# Reading a minibinder interface on NapD

The surface in question was a sheet of strands on the chaperone NapD from Burkholderiales, together with the target's C-terminal tail. An 81-residue minibinder of three helices covered it, with helix 1 lying across the strands. All structures and binding outcomes here came from computational prediction, not from experiment.

Target sequence: MSGEPQRRGDEIHIAGSLVHARLAEVAQVCAAIATLPNADVVQASVDGRLVVVLEAGSARDIVAVLDEIRNLPGVLNVALVYQHAEPTAAMLEEMTP

Starting binder sequence: SKEEKLLILLAILEVAKRQLKRFEKLRKKKGKLSKKLKKKEEEFREFLKIVEEGVEKGIIFDEKSIEKEVEDHISMLRAAR

Co-folded model of the target and the binder:
């Protein structure tokens, strides 16, 4: 579907997000998220909040997956909590001197 | 809310855990990490241990402390003064 892969050889992005689903639709939302590439529901609360971890090859792909989740039936809100990118330089805190 | 803050902490914790696994995979592949990366890995592992014990015991952490600890661990330039 995408015509050109975005090459970011040494980068991988890991994002933690908080998804709030309608209580009656939590199971459907979890199942739908499980079908997405590189997305995992790692915790769910009784009030329909889900902790979802994403892995992708770029920040653009992280945003795309978050948008897909926002559009799932039963999802009220999606918030990006934290995002970490790897190359080694980011791991060594040399992003902005 | 305290419950929401715990969920935020778990999201940060899970990201950190996956990063540590990548350090471990890199060490296994190359057999060795640089001195700088070794220190980072050790500090990261210690941070994870403290956070995991707190989460396991159901202790609600102050949000600012946890965000600062993770930021410091990743950044090192943002150490508290």
């Amino acid at each position: 579907m995408s015509g050109e892969p975005q090459r970011r050889g040494d980068e991988i992005h890991i994002a933690g997000s908080l998804v709030h689903a309608r209580l009656a639709e939590v199971a459907q939302v979890c199942a739908a998220i499980a079908t997405l590439p590189n997305a995992d529901v790692v915790q769910a609360s009784v009030d329909g909040r889900l902790v979802v971890v994403l892995e992708a090859g770029s920040a653009r792909d992280i945003v795309a997956v978050l948008d897909e989740i926002r559009n799932l039936p039963g999802v009220l809100n999606v918030a990006l909590v934290y995002q970490h990118a790897e190359p080694t330089a980011a791991m060594l805190e040399e992003m902005t001197p | 809310s305290k419950e929401e803050k715990l969920l935020i902490l778990l999201a940060i914790l899970e990201v950190a855990k996956r990063q540590l696994k990548r350090f471990e995979k890199l060490r296994k592949k190359k057999g060795k990490l640089s001195k700088k990366l070794k220190k980072k890995e050790e500090e990261f592992r210690e941070f994870l241990k403290i956070v995991e014990e707190g989460v396991e015991k159901g202790i609600i952490f102050d949000e600012k402390s946890i965000e600062k600890e993770v930021e410091d661990h990743i950044s090192m330039l943002r150490a508290a003064r």

Each mutant was built on the running best and compared with it. Substitutions always refer to the binder, and residues of NapD are labelled as the target's.

## The tail and the sheet beneath helix 1

The first mutant, L37Y, changed a helix 2 leucine that rested against target L92. The prediction was essentially unchanged, so the starting design remained the running best. The tyrosine left L92 and only grazed target E86 and P87, while binder R18 added packing against target D40. The original leucine contact was apparently dispensable.

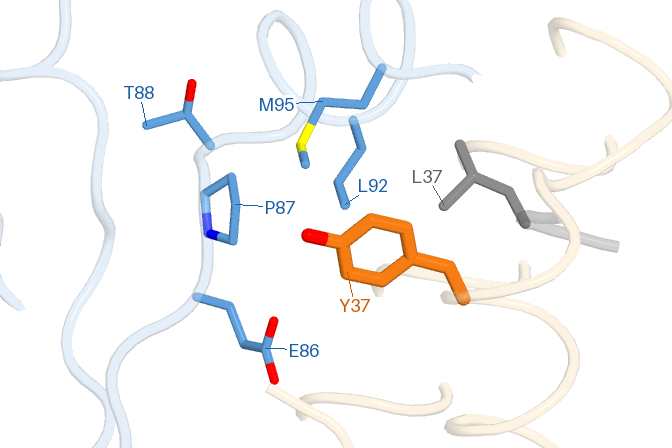
L37Y near target E86, P87 and L92, with the old side chain in gray, the new one in orange and target residues in blue. These views use one predicted model apiece and draw its polar contacts as dashes; the discussion ignores those that don't recur across predictions.

R18W was paired with K36R. In helix 1, R18 had lain against target I14 and V53 and formed salt bridges with target D40 and E55; K36, in helix 2, had no lasting contact. The mutant came out behind in the prediction and was dropped. It could not be placed reliably on the target. Arginine offers both a greasy stem and a charged tip, and tryptophan cannot replace that charge, which made R18W the likelier cause.

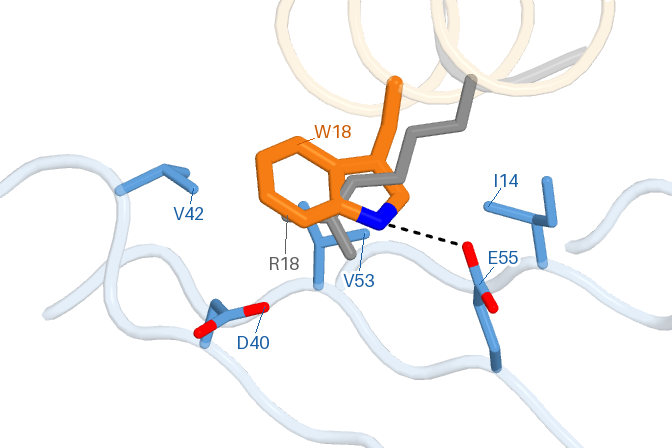
R18W with target I14, D40, V53 and E55.

F23Y added a hydroxyl to a helix 1 ring that touched target M91. The modelled interface improved, and this mutant became the running best. Tyrosine preserved the M91 contact and made a hydrogen bond to target E86. The gain probably came from reaching a polar partner without giving up nonpolar packing.

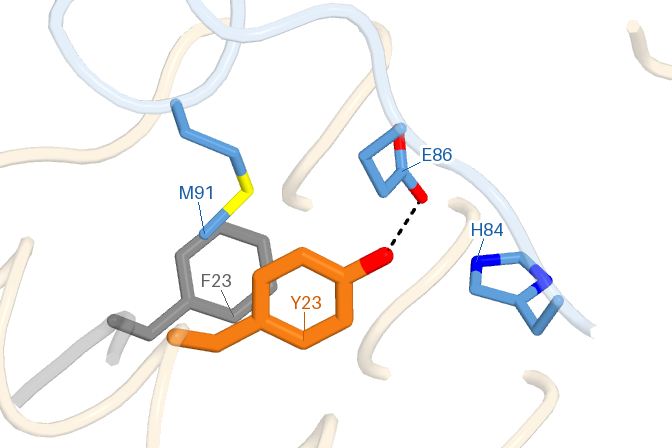
F23Y with target H84, E86 and M91.

V15T altered a valine in the middle of helix 1, seated on target I14, A15 and Y82. It was computed to be unfavorable and was not kept. Threonine held all three contacts and hydrogen-bonded to the backbone of target G16, while binder L7 picked up target S45. A hydroxyl must shed water to enter a nonpolar site, and the new bond may not have repaid that cost.

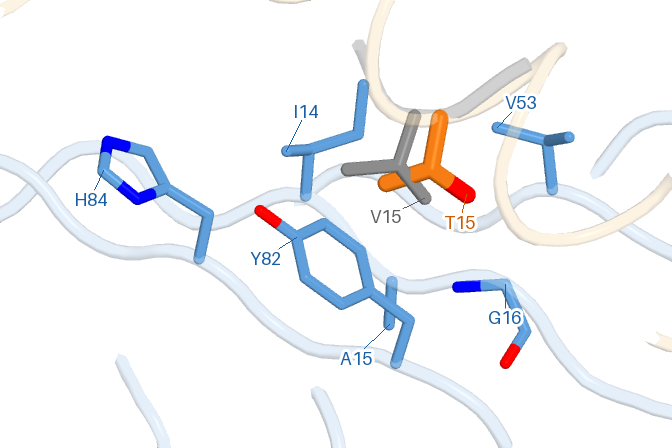
V15T among target I14, A15, G16 and Y82.

K32I replaced a loop lysine that leaned on target M95. The score hardly moved, and the running best stood. Isoleucine merely brushed target E94, suggesting that this peripheral contact contributed little.

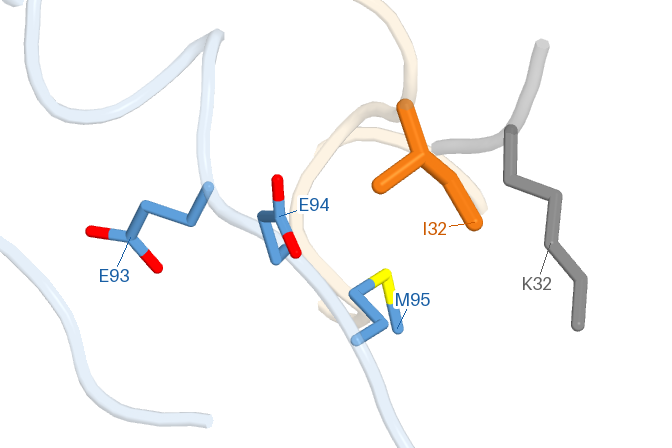
K32I beside target E93, E94 and M95.

## The core of helix 1 and its flanks

E3R, A11T and R18M were tried together. E3 had been near the like charge of target D47, A11 had fitted against target G16 and V81, and R18 still bridged target D40 and E55. The mutant was predicted to bind much more weakly and was discarded. No dependable binding arrangement emerged. Any relief of repulsion at position 3 was presumably outweighed by crowding at 11, the lost charge at 18, or both.

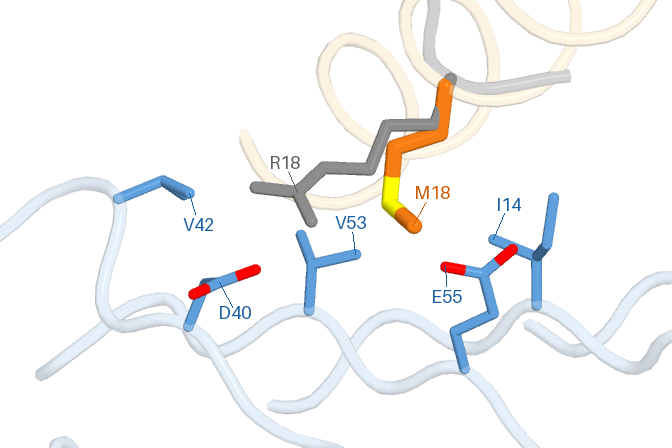
R18M with target I14, D40, V53 and E55.

V15W with R18L changed the valine on target I14, A15 and Y82 and the neighboring salt-bridging arginine. This pair fell far behind in the prediction and was rejected. Again the model found no convincing placement. Tryptophan was probably too large for the valine's site, and leucine could not pair with the acids. All three mutants lacking R18 had now lost their pose, although none changed it alone.

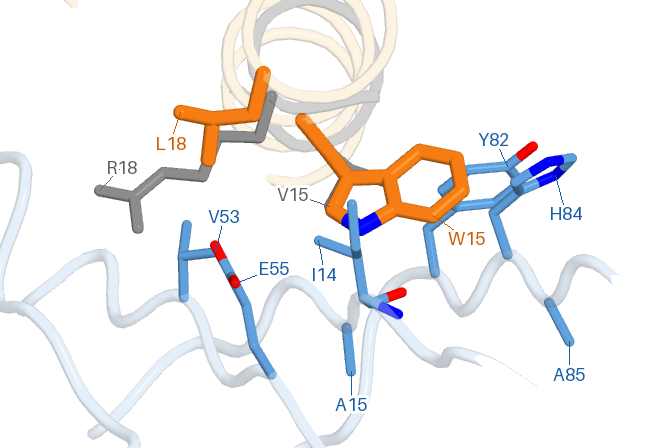
V15W and R18L, laid onto the earlier design's pose, with target I14, A15, V53, E55 and Y82.

I12Q came with L33N. Binder I12 had touched target V81 and Y82, whereas L33, in a loop, had no persistent partner. The combination was inferior by the score and was set aside. Glutamine retained only Y82, and N33 stayed free of the target. Binder A11 also lost target V81, and binder Y23 lost target M91. This wider loosening may explain the result, but neither substitution could be singled out.

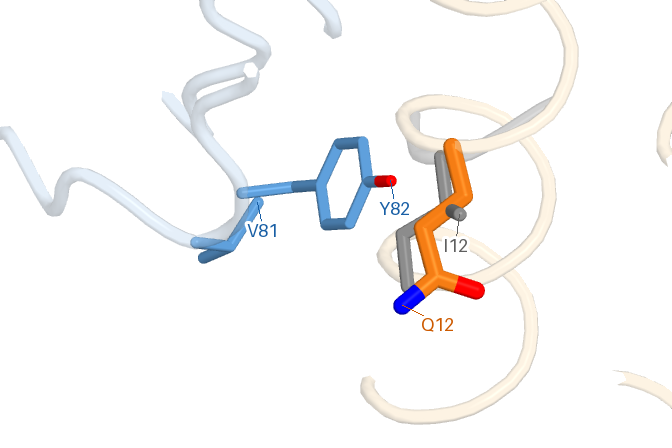
I12Q beside target V81 and Y82.

The next mutant combined I8M, I12T and L26F in helix 1. I8 had contacted target V81, I12 target V81 and Y82, and L26 target M91 and L92. The set was computed to be favorable and became the running best. M8 kept V81, T12 kept only Y82, and F26 extended its packing to target M95. Binder Q19 gained a hydrogen bond to target E86, binder S34 met target E94, and binder K40 traded a salt bridge with target E86 for packing on target H84.

A larger ring against the nonpolar tail was a plausible benefit, though it was not tested alone. Position 12 evidently could accept a polar residue and give up target V81 in this setting.

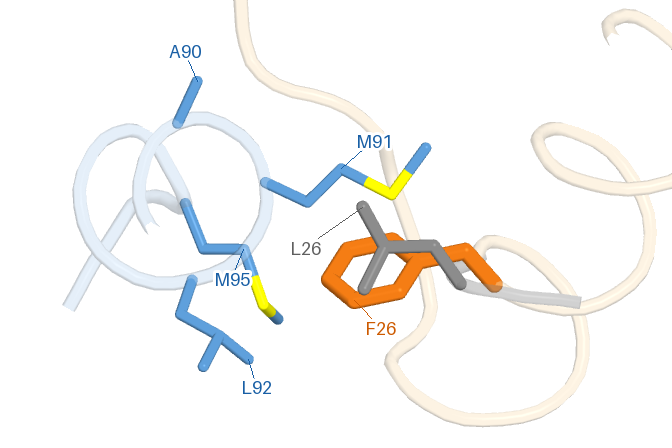
L26F with target M91, L92 and M95.

## The borders of the sheet

R22L, F44W and R78K each altered a different helix. R22 had covered target I12 and I14 and formed a salt bridge with target E55. F44 had touched target H84, and R78 had hydrogen-bonded to the backbone of target V81. The modelled interface deteriorated, so none was carried forward. L22 kept the packing without the salt bridge, W44 reached target Y82 as well as H84, and K78 lost its hold. Binder K40 left target H84, and binder R81 lost a hydrogen bond to the backbone of target Q83. The added aromatic surface apparently did not offset the combined changes.

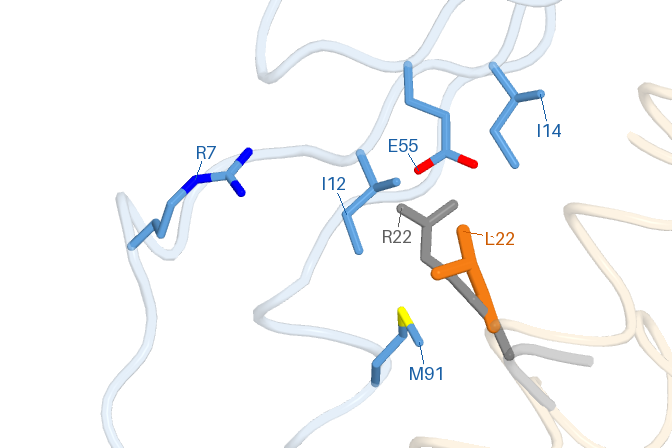
R22L with target I12, I14 and E55.

R22L appeared again, now with E4I and E67I. R22 had the same partners as before, E4 at the start of helix 1 only skimmed target L18 and R49, and E67 in helix 3 had no stable contact. This mutant was predicted to bind more tightly and took over as the running best. I4 packed against target R49, L22 touched only target I12, and I67 remained unengaged. The hydrogen bonds from binder Q19, R78 and R81 to target E86, V81 and Q83, respectively, disappeared.

Nonpolar packing on the arginine's stem may have helped, but the contacts did not fully explain the gain. Since R22L occurred with both outcomes, its lost salt bridge was not decisive in itself.

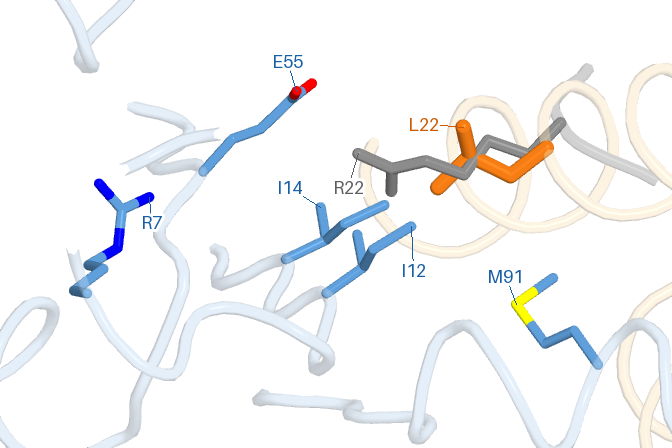
R22L, from the mutant with E4I and E67I, near target I12, I14 and E55.

## Helix 3 and the surrounding positions

E41L in helix 2 and V70I in helix 3 changed two residues with no regular target contact. The pair came out ahead in the prediction and was adopted. L41 still made no contact and I70 just reached target Y82, but the binder shifted its pose. Binder I67 now met target Y82, while binder I74 packed against target H84 and binder R78 hydrogen-bonded to it. Binder F44 left both of those residues, and binder Y23 lost a hydrogen bond to H84. The benefit seemed indirect, perhaps from internal repacking that seated helix 3 on the target.

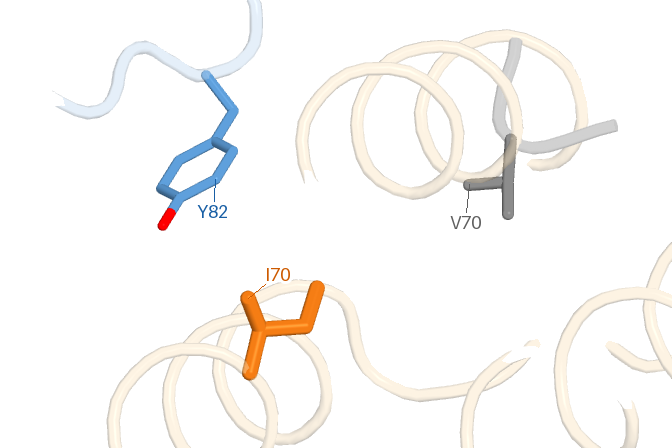
V70I near target Y82, with the old binder laid onto the new pose.

R81L replaced the binder's C-terminal residue, which by then had no steady partner. The substitution was computed to be neutral and was not retained. Leucine found target T96, but binder I74 and R78 both let go of target H84, so gain and loss may have cancelled.

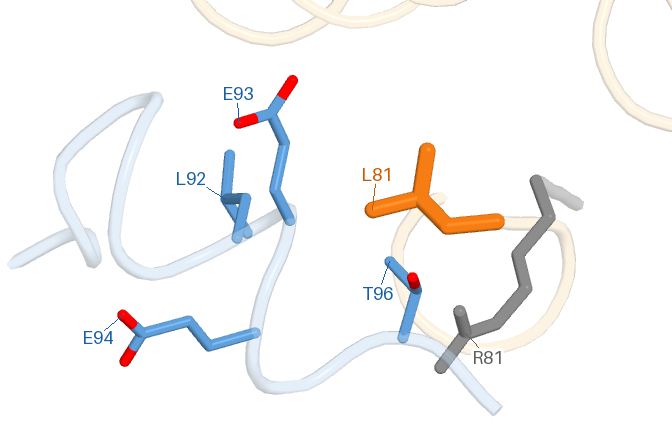
R81L with target L92, E93, E94 and T96.

I74L moved the branch point of a helix 3 side chain resting on target H84. It was superior by the score and became the running best. Leucine kept that contact, binder F26 gained target I12, and binder R78 lost its hydrogen bond to H84. Leucine suits helices better than isoleucine does, and either that or a better fit could account for the result.

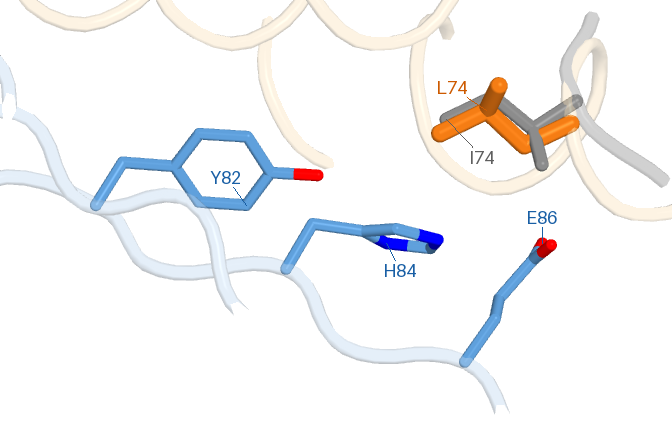
I74L with target Y82, H84 and E86.

L10F enlarged a helix 1 residue lying against target Q43. Predicted binding stayed about level, and leucine was kept. The ring reached target V42 and V51 as well as Q43, and binder L22 gained target M91. However, binder E14 lost target V42 and V53, and binder F26 lost target I12. The extra bulk seemed only to redistribute the packing.

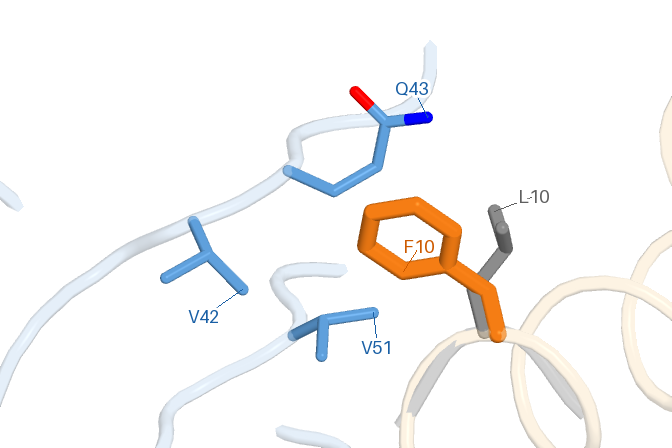
L10F with target V42, Q43 and V51.

K49E reversed the charge of a helix 2 residue that did not engage the target. The modelled interface was no better or worse, and the running best was unchanged. Glutamate made no contact either, as expected away from the interface.

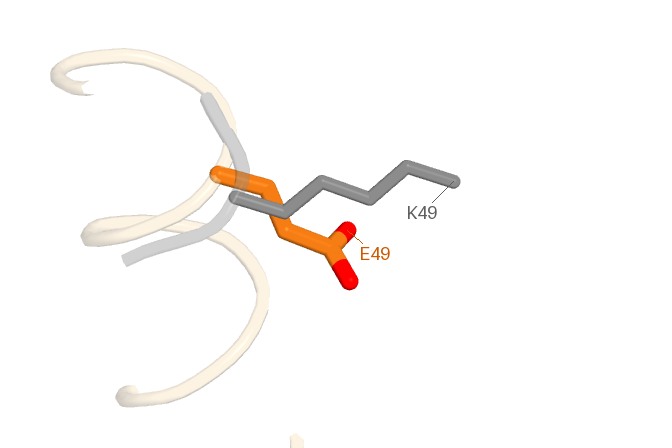
K49E, with no target residue close enough to be drawn.

R27N, E71Q and A79G were introduced together. R27, in helix 1, had lightly touched target A90 and E93. In helix 3, E71 had hydrogen-bonded to target Y82 and H84 and packed on Y82, while A79 had no partner. The mutant was predicted to bind more weakly and was not kept. Q71 only glanced off Y82, and N27 and G79 made no steady contact. Binder R78 regained its bond to target H84 but lost packing on target E86, and binder Q19 and F26 lost target I14 and I12, respectively. Losing the glutamate's hydrogen bonds was a likely cause, though glycine may also have destabilized the helix.

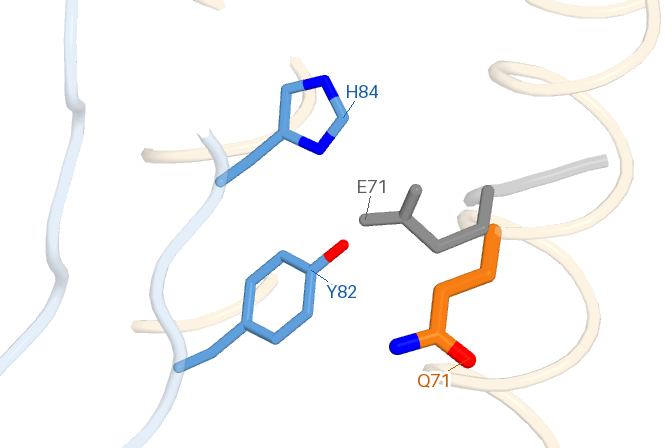
E71Q beside target Y82 and H84.

## What the target wants from a binder

The overall best was the design reached with I74L. It carried E4I, I8M, I12T, R22L, F23Y, L26F, E41L, E67I, V70I and I74L, had a confidently modelled interface, and came out far ahead of the start in the prediction.

Final binder sequence: SKEIKLLMLLATLEVAKRQLKLYEKFRKKKGKLSKKLKKKLEEFREFLKIVEEGVEKGIIFDEKSIIKEIEDHLSMLRAAR

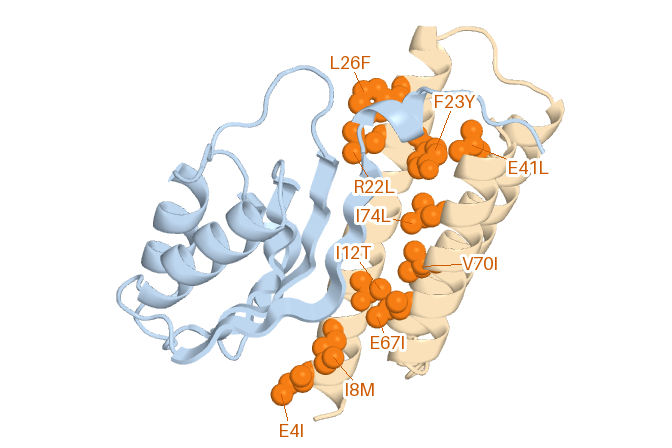
The final complex, with the target in pale blue, the binder in pale orange and side chains that differ from the start as orange spheres.

The predictions favored a largely nonpolar stripe along helix 1. Binder I4, L7 and M8 covered target L18, R49, V51 and V81, and the compact A11 and V15 sat over target I14, A15, G16 and Y82. Every favored design kept arginine at 18, opposite target D40 and E55. Toward the tail, the models preferred tyrosine at 23 to bond with target E86, and the best design had phenylalanine at 26 against target M91 and L92. Helix 3 presented aliphatic residues at 67, 70 and 74 to target Y82 and H84, with binder E71 hydrogen-bonding to both and binder R78 pairing with target E86.

The predictions argued against a hydroxyl at 15. Less directly, since these changes came in groups, they disfavored bulk at 11 or 15, an uncharged residue at 18, and loss of the glutamate at 71. A larger ring at 10 and the substitutions tried at 32, 37, 49 and 81 brought no computed benefit.